# A nanobody against a YezG family immunity protein

The surface this nanobody covers on its target, a YezG family immunity protein from Bombella, joins a largely nonpolar helical face to the edge of a neighbouring strand and the region near the N-terminus. All structures and outcomes here come from computational prediction of the interface, and none is measured.

Target sequence: MLSFMKRREIMDALYGAMLSSIEGDFDKAECEFSYETSEDRSYSVGSSFHYELDGKIFHCPLAEQALGQVSVAVPALHKLMQESGQGNWDKFTMTFPKDGSVSLKFHNV

Starting nanobody: DVQLVESGGGLVQPGGSLRLSCAASESTFSDYPMAWYRQGPGEQRELVAVIFPDGDTFYADSVKGRFTISRDNAKNMVYLLMSNLRPEDTAVYYCNRVFGDPWGQGTQVTVSS

Folding the sequences together gives this model.
């Protein structure tokens, strides 16, 4: 087990953040998360979120109460993947249908 | 089983400064990202700042530029230096590892003239 966080805990936090940002029904949700560090060792996390319902796309921010979890989960995933040599991405997209499997796509730098 | 003890809170005037401390009992403390959270009256607990073992930090927008998180892994301590305090910073402040449970009792910070 890696030293400070399990991948499952990270995935659950991101999934929950996206779900909590939808007020009603949906068919499919998608969020692009980005991770950036600054020269002073601070980091920032970005998100670009939308969901679909009945063929319409709704672009909206993640719920404010979910931003804390996202701000921790994204850098944690990056550090976890760096420990296994797979952390050369600066963005990834999380997608799931209402009643289906979560998928991830990483965007290498 | 980590035990976390927050201290350093108090009553301070707007524009003042405080330094909060968090003492951890577990020797593996240095392996975890640590965070400060706060809960104001009638509000949900919110993330304030995070520090990872490698020194990377995050700050909520509401405190960026005013608060500084730091850690001393040799002493199993985490700190929050709060400057230019405002009435809206009034809250119980909690230290925990990220996604950690349970919570300690916290330390009360009150900013009032």
């Amino acid at each position: 087990m890696l030293s400070f966080m399990k991948r499952r805990e990270i995935m659950d936090a991101l999934y929950g953040a996206m779900l909590s940002s939808i007020e009603g029904d949906f068919d499919k949700a998608e969020c692009e998360f980005s991770y950036e560090t600054s020269e002073d060792r601070s980091y920032s996390v970005g998100s670009s979120f939308h969901y679909e319902l009945d063929g319409k796309i709704f672009h909206c921010p993640l719920a404010e109460q979910a931003l804390g979890q996202v701000s921790v989960a994204v850098p944690a995933l990056h550090k976890l993947m760096q420990e296994s040599g797979q952390g050369n991405w600066d963005k990834f997209t999380m997608t799931f249908p209402k009643d289906g499997s979560v998928s991830l796509k990483f965007h290498n730098v | 089983d980590v035990q976390l003890v927050e201290s350093g809170g108090g009553l301070v005037q707007p524009g003042g400064s405080l330094r909060l401390s968090c003492a951890a009992s577990e020797s593996t403390f240095s392996d975890y990202p640590m965070a400060w959270y706060r809960q104001g009256p009638g509000e949900q607990r919110e993330l304030v700042a995070v520090i990872f073992p490698d020194g990377d930090t995050f700050y909520a927008d509401s405190v960026k530029g005013r608060f500084t998180i730091s850690r001393d892994n040799a002493k199993n301590m985490v700190y929050l230096l709060m400057s230019n305090l405002r009435p809206e910073d009034t809250a119980v402040y909690y230290c925990n590892r990220v996604f950690g449970d349970p919570w300690g009792q916290g330390t009360q910070v009150t900013v009032s003239s």

Numbering runs sequentially along each chain, without an antibody numbering scheme. At the start, the binder's CDR2 lies across the target's strand residues Arg41 and Tyr43 and its helix from Ser71 to Lys79. CDR1 rests on target Phe4, while CDR3 reaches target Met5, Ala13 and Val72. Every mutation is in the binder and is made on the current lead, initially this starting design.

## Trial 1

For the variant with p.Asp54Gln, p.Val98Ile and p.Phe99Tyr, predicted binding deteriorates. Binder Gln54 keeps the backbone hydrogen bond to target Arg41 but, being neutral, loses the salt bridge to Lys79. In CDR3, Ile98 still meets target Val72, while the more polar Tyr99 retains Ala13 and gives up Met5 and Val72. Either loss could matter, and the starting design stays.

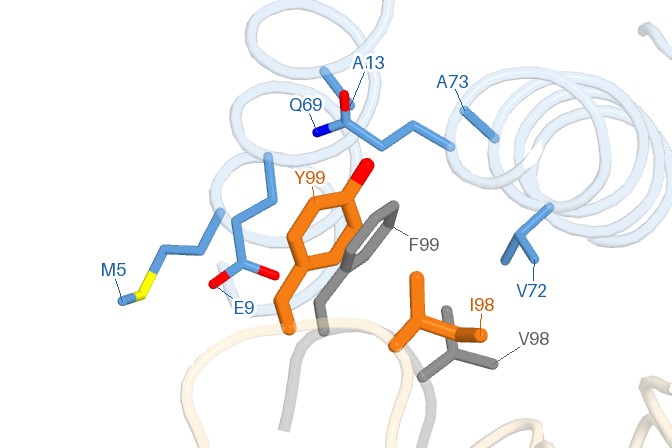
Mutations p.Phe99Tyr and p.Val98Ile near target Met5, Ala13 and Val72, with old side chains gray, new ones orange and target residues blue. The close-ups each come from a single predicted structure, whose polar contacts are dashed; the description keeps to bonds found in a majority of the models.

## Trial 2

With p.Phe58Leu and p.Tyr59Thr, the complex is predicted to form far less readily, and no reliable pose emerges. In CDR2, Phe58 had packed against target Tyr43 and Ser71, whereas Tyr59 had no lasting contact. Losing the ring at 58 is a plausible cause in this setting, but the two changes are not separated.

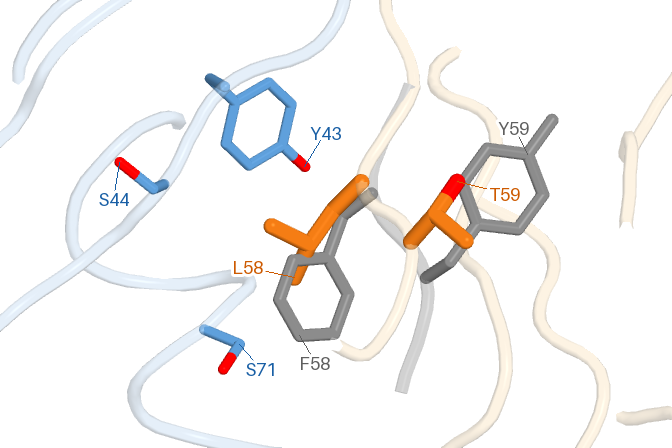
Mutations p.Phe58Leu and p.Tyr59Thr beside target Tyr43, Ser44 and Ser71.

## Trial 3

The pair p.Gly55Tyr and p.Phe58Ser weakens predicted affinity. Binder Tyr55 only grazes target Arg41, as the glycine did. The small Ser58 keeps target Tyr43 but no longer reaches Ser71, and a new contact between binder Phe52 and target Val72 apparently fails to compensate.

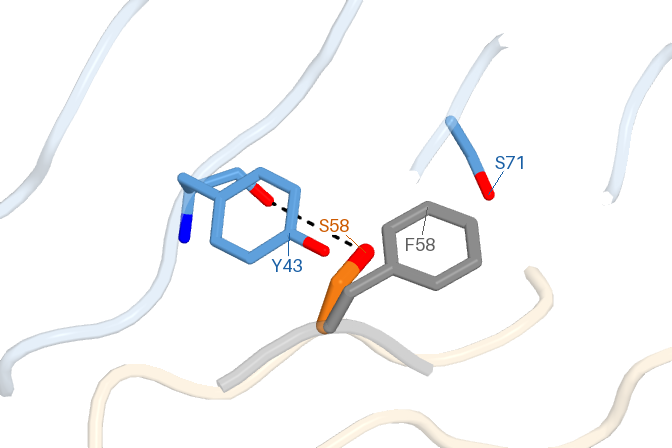
Mutation p.Phe58Ser with target Tyr43 and Ser71.

## Trial 4

Checked in silico, p.Asp31Asn, p.Phe52Arg and p.Asp56Lys look like a severe downgrade, leaving the binder without a dependable placement. Its Phe52 had lain against target Phe4, Tyr43, Pro75, Ala76 and Lys79, and its Asp56 had formed salt bridges with Arg41 and Lys79. Bringing positive charges to these basic residues probably repels them. Binder Asp31, in CDR1, had merely brushed target Phe4.

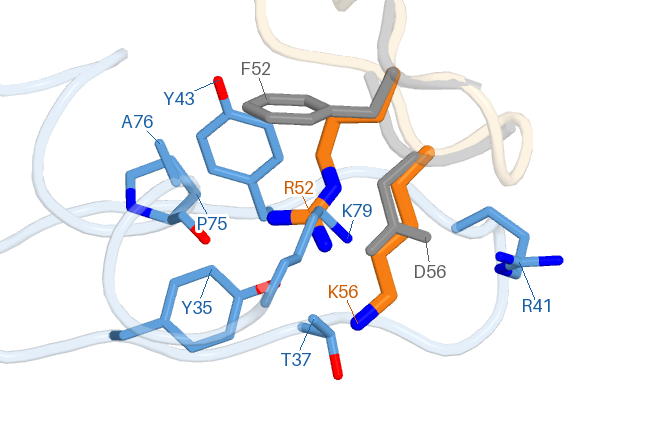
Mutations p.Phe52Arg and p.Asp56Lys laid onto the earlier pose, near target Arg41, Tyr43, Pro75 and Lys79.

## Trial 5

For p.Phe58Arg alone, binding probably deteriorates sharply, and the model cannot settle on a pose. The binder trades a ring that packed against target Tyr43 and Ser71 for a long, charged side chain. I suspect that this suits neither the packing site nor the nearby target Arg41.

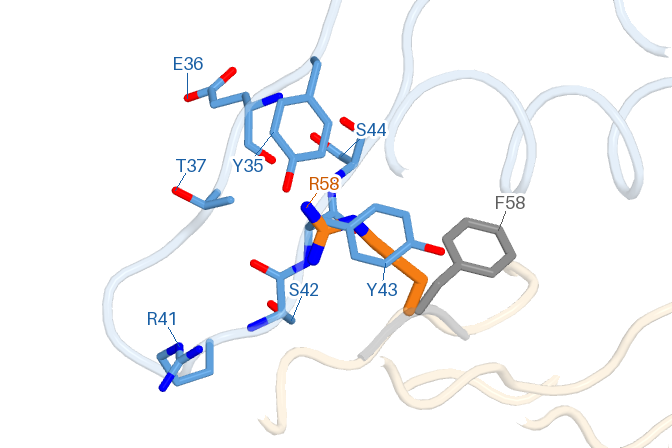
Mutation p.Phe58Arg laid onto the earlier pose, near target Tyr35, Arg41 and Tyr43.

## Trial 6

After p.Asp31Phe, p.Phe52Arg and p.Asp56Glu, the complex is expected to form much less readily, again with no trustworthy pose. Binder Glu56 preserves the charge that paired with target Arg41 and Lys79, and position 31 had hardly any contact to lose. Suspicion therefore falls on Arg52, shared with trial 4, which replaces a broadly packed ring, although it is never tested alone.

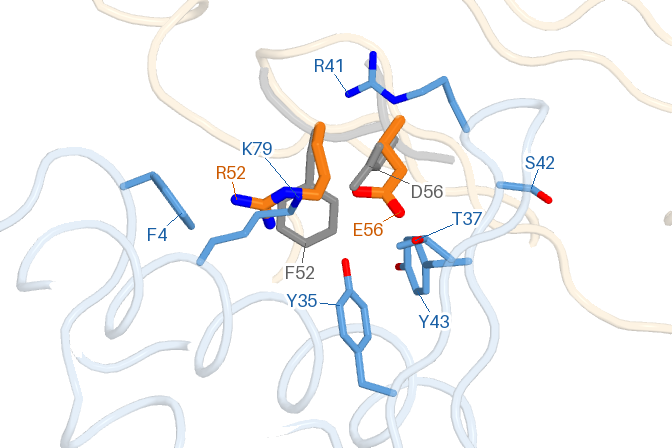
Mutations p.Phe52Arg and p.Asp56Glu laid onto the earlier pose, near target Phe4, Arg41, Tyr43 and Lys79.

## Trial 7

Together, p.Pro33Ile and p.Tyr59Thr improve predicted affinity. In CDR1, Pro33 touched only target Phe4, whereas the branched, hydrophobic Ile33 also reaches Met5 and Val72. Binder Thr59, like the tyrosine, makes no stable contact, so the added nonpolar packing is the likelier explanation. Both mutations pass into the current lead.

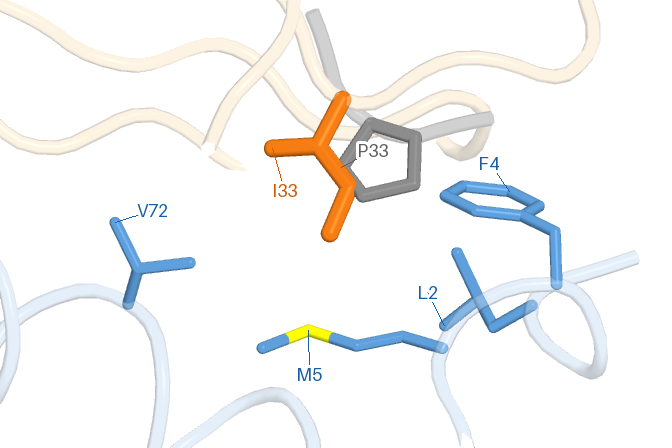
Mutation p.Pro33Ile among target Leu2, Phe4, Met5 and Val72.

## Trial 8

In the model, p.Ile33Val with p.Phe58Ile is a large step down, with no credible pose. Valine shortens the binder side chain that reached target Phe4, Met5 and Val72, while isoleucine replaces the flat ring against Tyr43 and Ser71 with a β-branched group. Either could disturb the fit.

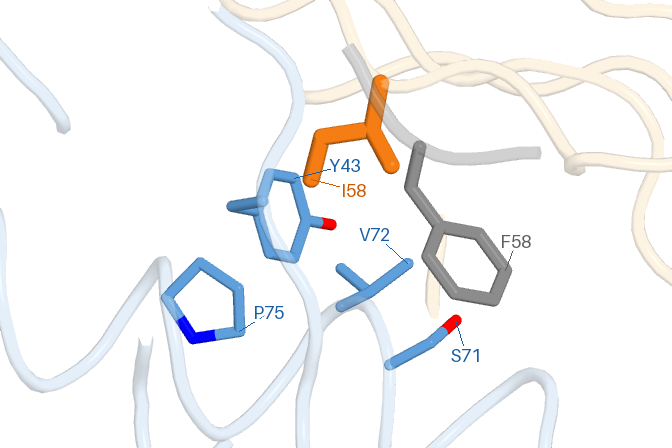
Mutation p.Phe58Ile near target Tyr43, Ser71, Val72 and Pro75.

## Trial 9

For the variant with p.Asp31Ile and p.Asp54Arg, predicted binding falls steeply and the pose becomes uncertain. In the current lead, binder Asp31 packs against target Phe4, and Asp54 makes a backbone hydrogen bond to Arg41 and a salt bridge to Lys79. Reversing the charge beside those basic residues seems the more damaging change, consistent with the loss of this acid in trial 1.

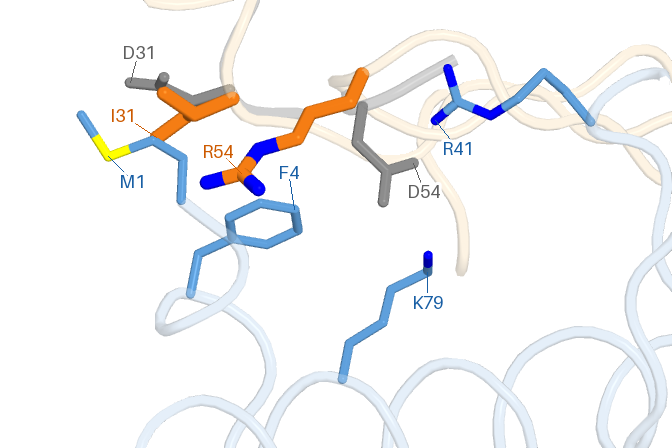
Mutations p.Asp54Arg and p.Asp31Ile laid onto the earlier pose, with target Met1, Phe4, Arg41 and Lys79.

## Trial 10

With p.Thr28Ser, p.Phe58Leu and p.Val98Asp, the complex is predicted to form more readily. The binder shifts, so that its Leu58 meets target Tyr43 and Pro75, where the phenylalanine met Tyr43 and Ser71. Binder Asp98 abandons the valine's contact with target Val72 for a salt bridge with Lys6, despite the like charge of Glu9 nearby. Position 28, in CDR1, stays out of steady contact.

Binder Ile33 gains target Leu2, and framework residues Tyr37 and Gln44 gain target Gly68 and Glu64, respectively. Binder Ile33 and Val50 leave target Val72, and binder Leu47 leaves Gly68. Since Leu58 also appeared in trial 2, its value seems to depend on the accompanying residues and the pose. All three mutations join the current lead.

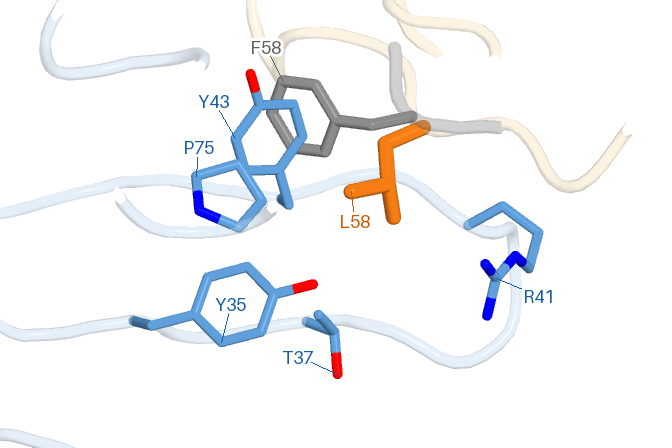
Mutation p.Phe58Leu, with the old binder laid onto the new pose, near target Arg41, Tyr43 and Pro75.

## Trial 11

Combining p.Phe52Tyr and p.Leu58Phe greatly weakens predicted affinity, and no convincing pose remains. Binder Phe52 had packed against target Pro75, Ala76 and Lys79, and Leu58 against Tyr43 and Pro75. An added hydroxyl and a larger ring may crowd this shared patch, though their effects cannot be told apart here.

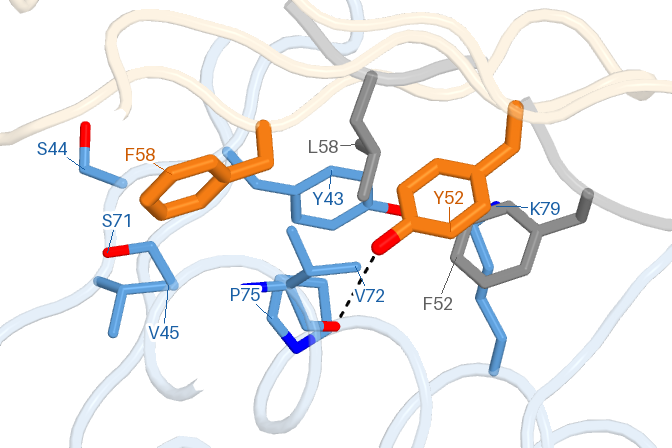
Mutations p.Phe52Tyr and p.Leu58Phe near target Tyr43, Pro75 and Lys79.

## Trial 12

Checked by itself in silico, p.Leu58Phe looks like a major downgrade. The ring keeps target Tyr43 and Pro75 and adds Ala76 and Lys79, but the binder moves. Its Leu47 gains target Ala73 and a backbone hydrogen bond to Gln69, and its Val50 regains Val72. Meanwhile, the contacts with target Leu2, Gly68 and Glu64 won in trial 10 disappear. Leucine apparently supports that arrangement, and more local packing does not make up for losing it.

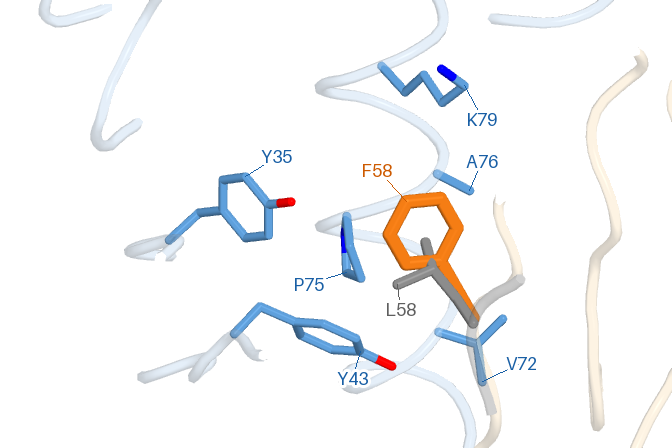
Mutation p.Leu58Phe, with the old binder laid onto the new pose, near target Tyr43, Pro75, Ala76 and Lys79.

## Trial 13

For p.Ala35Met with p.Leu58Phe, binding probably deteriorates a great deal. Binder Met35, in CDR1, only skims target Val72, as alanine did. Phe58 returns to target Tyr43 and Ser71, and the binder recovers earlier contacts through Tyr32, Ile33 and Leu47 while losing those Ile33, Tyr37 and Gln44 gained in trial 10. Methionine evidently offers no rescue.

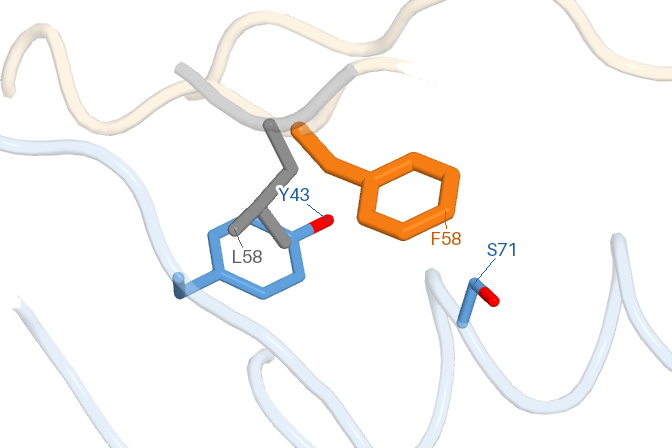
Mutation p.Leu58Phe, with the old binder laid onto the new pose, beside target Tyr43 and Ser71.

## Trial 14

Upon p.Thr57Ala, the complex is predicted to form more readily. This CDR2 residue makes a backbone hydrogen bond to target Arg41 both before and after, so the threonine side chain seems dispensable. The contacts do not explain the gain. Ala57 is carried into the current lead.

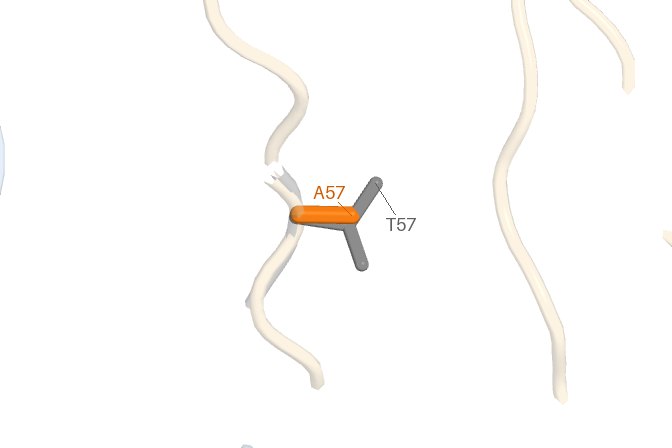
Mutation p.Thr57Ala, with no target residue close enough to be drawn.

## Trial 15

The set p.Pro53Ser, p.Leu58His and p.Thr59Tyr sharply weakens predicted affinity and leaves the pose unresolved. In the current lead, binder Leu58 packs against target Arg41, Tyr43 and Pro75, and Thr59 pairs backbone to backbone with Arg41 and Tyr43. A polar ring at 58 or extra bulk at 59 could upset this arrangement. Binder Pro53 has no regular contact but may stiffen the loop.

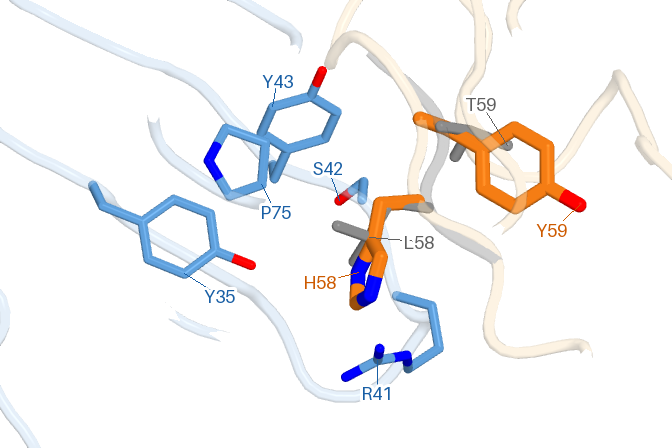
Mutations p.Leu58His and p.Thr59Tyr laid onto the earlier pose, near target Arg41, Ser42, Tyr43 and Pro75.

## Trial 16

In silico, p.Leu58Asn is a steep downgrade, and the binder finds no secure position. Asparagine is close to leucine in size but puts a polar amide where hydrocarbon lay against target Arg41, Tyr43 and Pro75. This suggests that the site needs nonpolar character as well as a suitable volume.

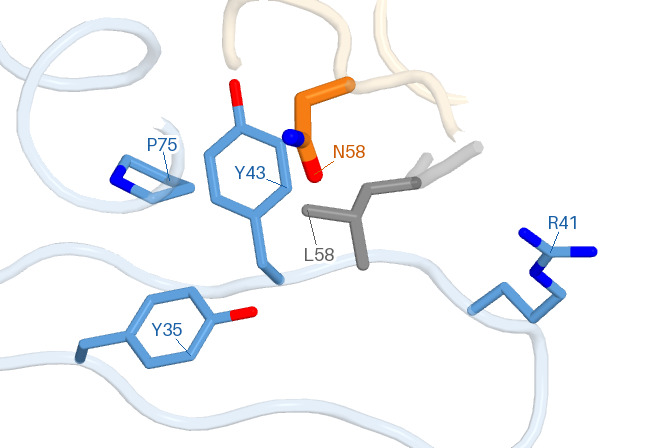
Mutation p.Leu58Asn near target Tyr35, Arg41, Tyr43 and Pro75.

## Trial 17

For p.Leu58Tyr, predicted binding deteriorates greatly. The binder's tyrosine still touches target Arg41 and Tyr43, but exchanges Pro75 on the helix for Thr37. As with phenylalanine in this background, an aromatic ring seems to fit between strand and helix less well than leucine.

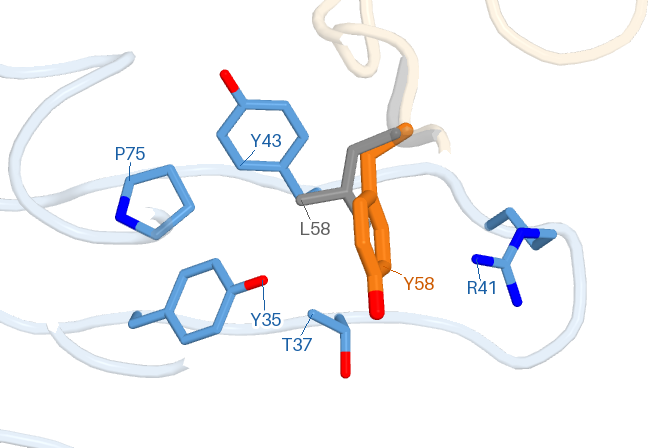
Mutation p.Leu58Tyr near target Thr37, Arg41, Tyr43 and Pro75.

## Trial 18

With p.Ile33Tyr and p.Leu58Tyr, the complex is expected to form far less readily, and no reliable pose is found. Binder Ile33 had been packing against target Lys6, and Leu58 against Arg41, Tyr43 and Pro75. Tyr58 was already costly alone, so this says little about tyrosine at 33.

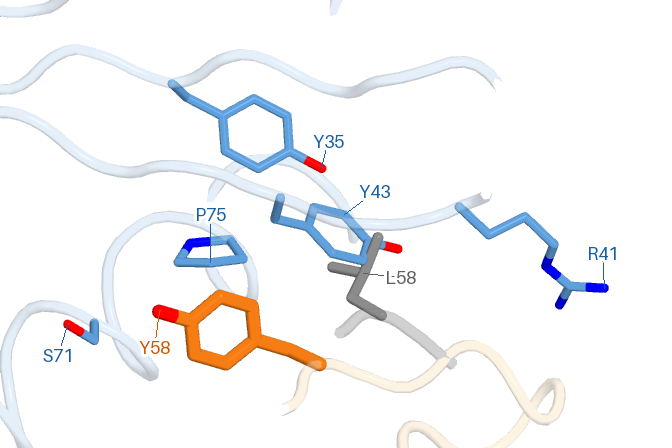
Mutation p.Leu58Tyr near target Arg41, Tyr43, Ser71 and Pro75.

## The resulting design

The best design is that of trial 14, carrying p.Thr28Ser, p.Pro33Ile, p.Thr57Ala, p.Phe58Leu, p.Tyr59Thr and p.Val98Asp. It is predicted to bind far better than the start, with a confidently modelled interface.

Final nanobody: DVQLVESGGGLVQPGGSLRLSCAASESSFSDYIMAWYRQGPGEQRELVAVIFPDGDALTADSVKGRFTISRDNAKNMVYLLMSNLRPEDTAVYYCNRDFGDPWGQGTQVTVSS

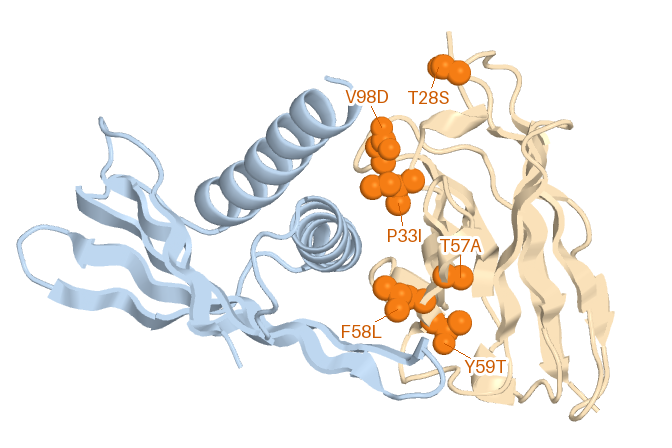
The whole final complex, with the target pale blue, the binder pale orange and side chains that differ from the start as orange spheres.

## What this target wants from a binder

The predictions favor a CDR2 that combines nonpolar packing, negative charge and backbone pairing. Binder Phe52 covers target Pro75, Ala76 and Lys79, while Leu58 fits against Arg41, Tyr43 and Pro75. Binder Asp54 and Asp56 pair with target Lys79, and Asp56 also with Arg41, although Asp54 lies near the like-charged Glu83. Binder Ala57, Thr59 and Asp61 hydrogen-bond to the target strand from Arg41 to Tyr43, largely through backbone, with alanine preferred to threonine at 57.

Outside CDR2, the favored design sets Ile33 and the acidic Asp98 against target Lys6, and the aromatic Phe99 against Glu9, Ile10, Ala13, Val72 and Ala73. Its framework contributes too, with Leu47 on target Tyr43, Ser71 and Val72, Tyr37 on Gly68 and Gln44 on Glu64.

The predictions argue against positive charge at binder positions 52, 54 and 56, though that evidence comes from combined mutations. Their clearest warning concerns position 58: in the final arrangement, keep leucine and avoid both aromatic and polar replacements.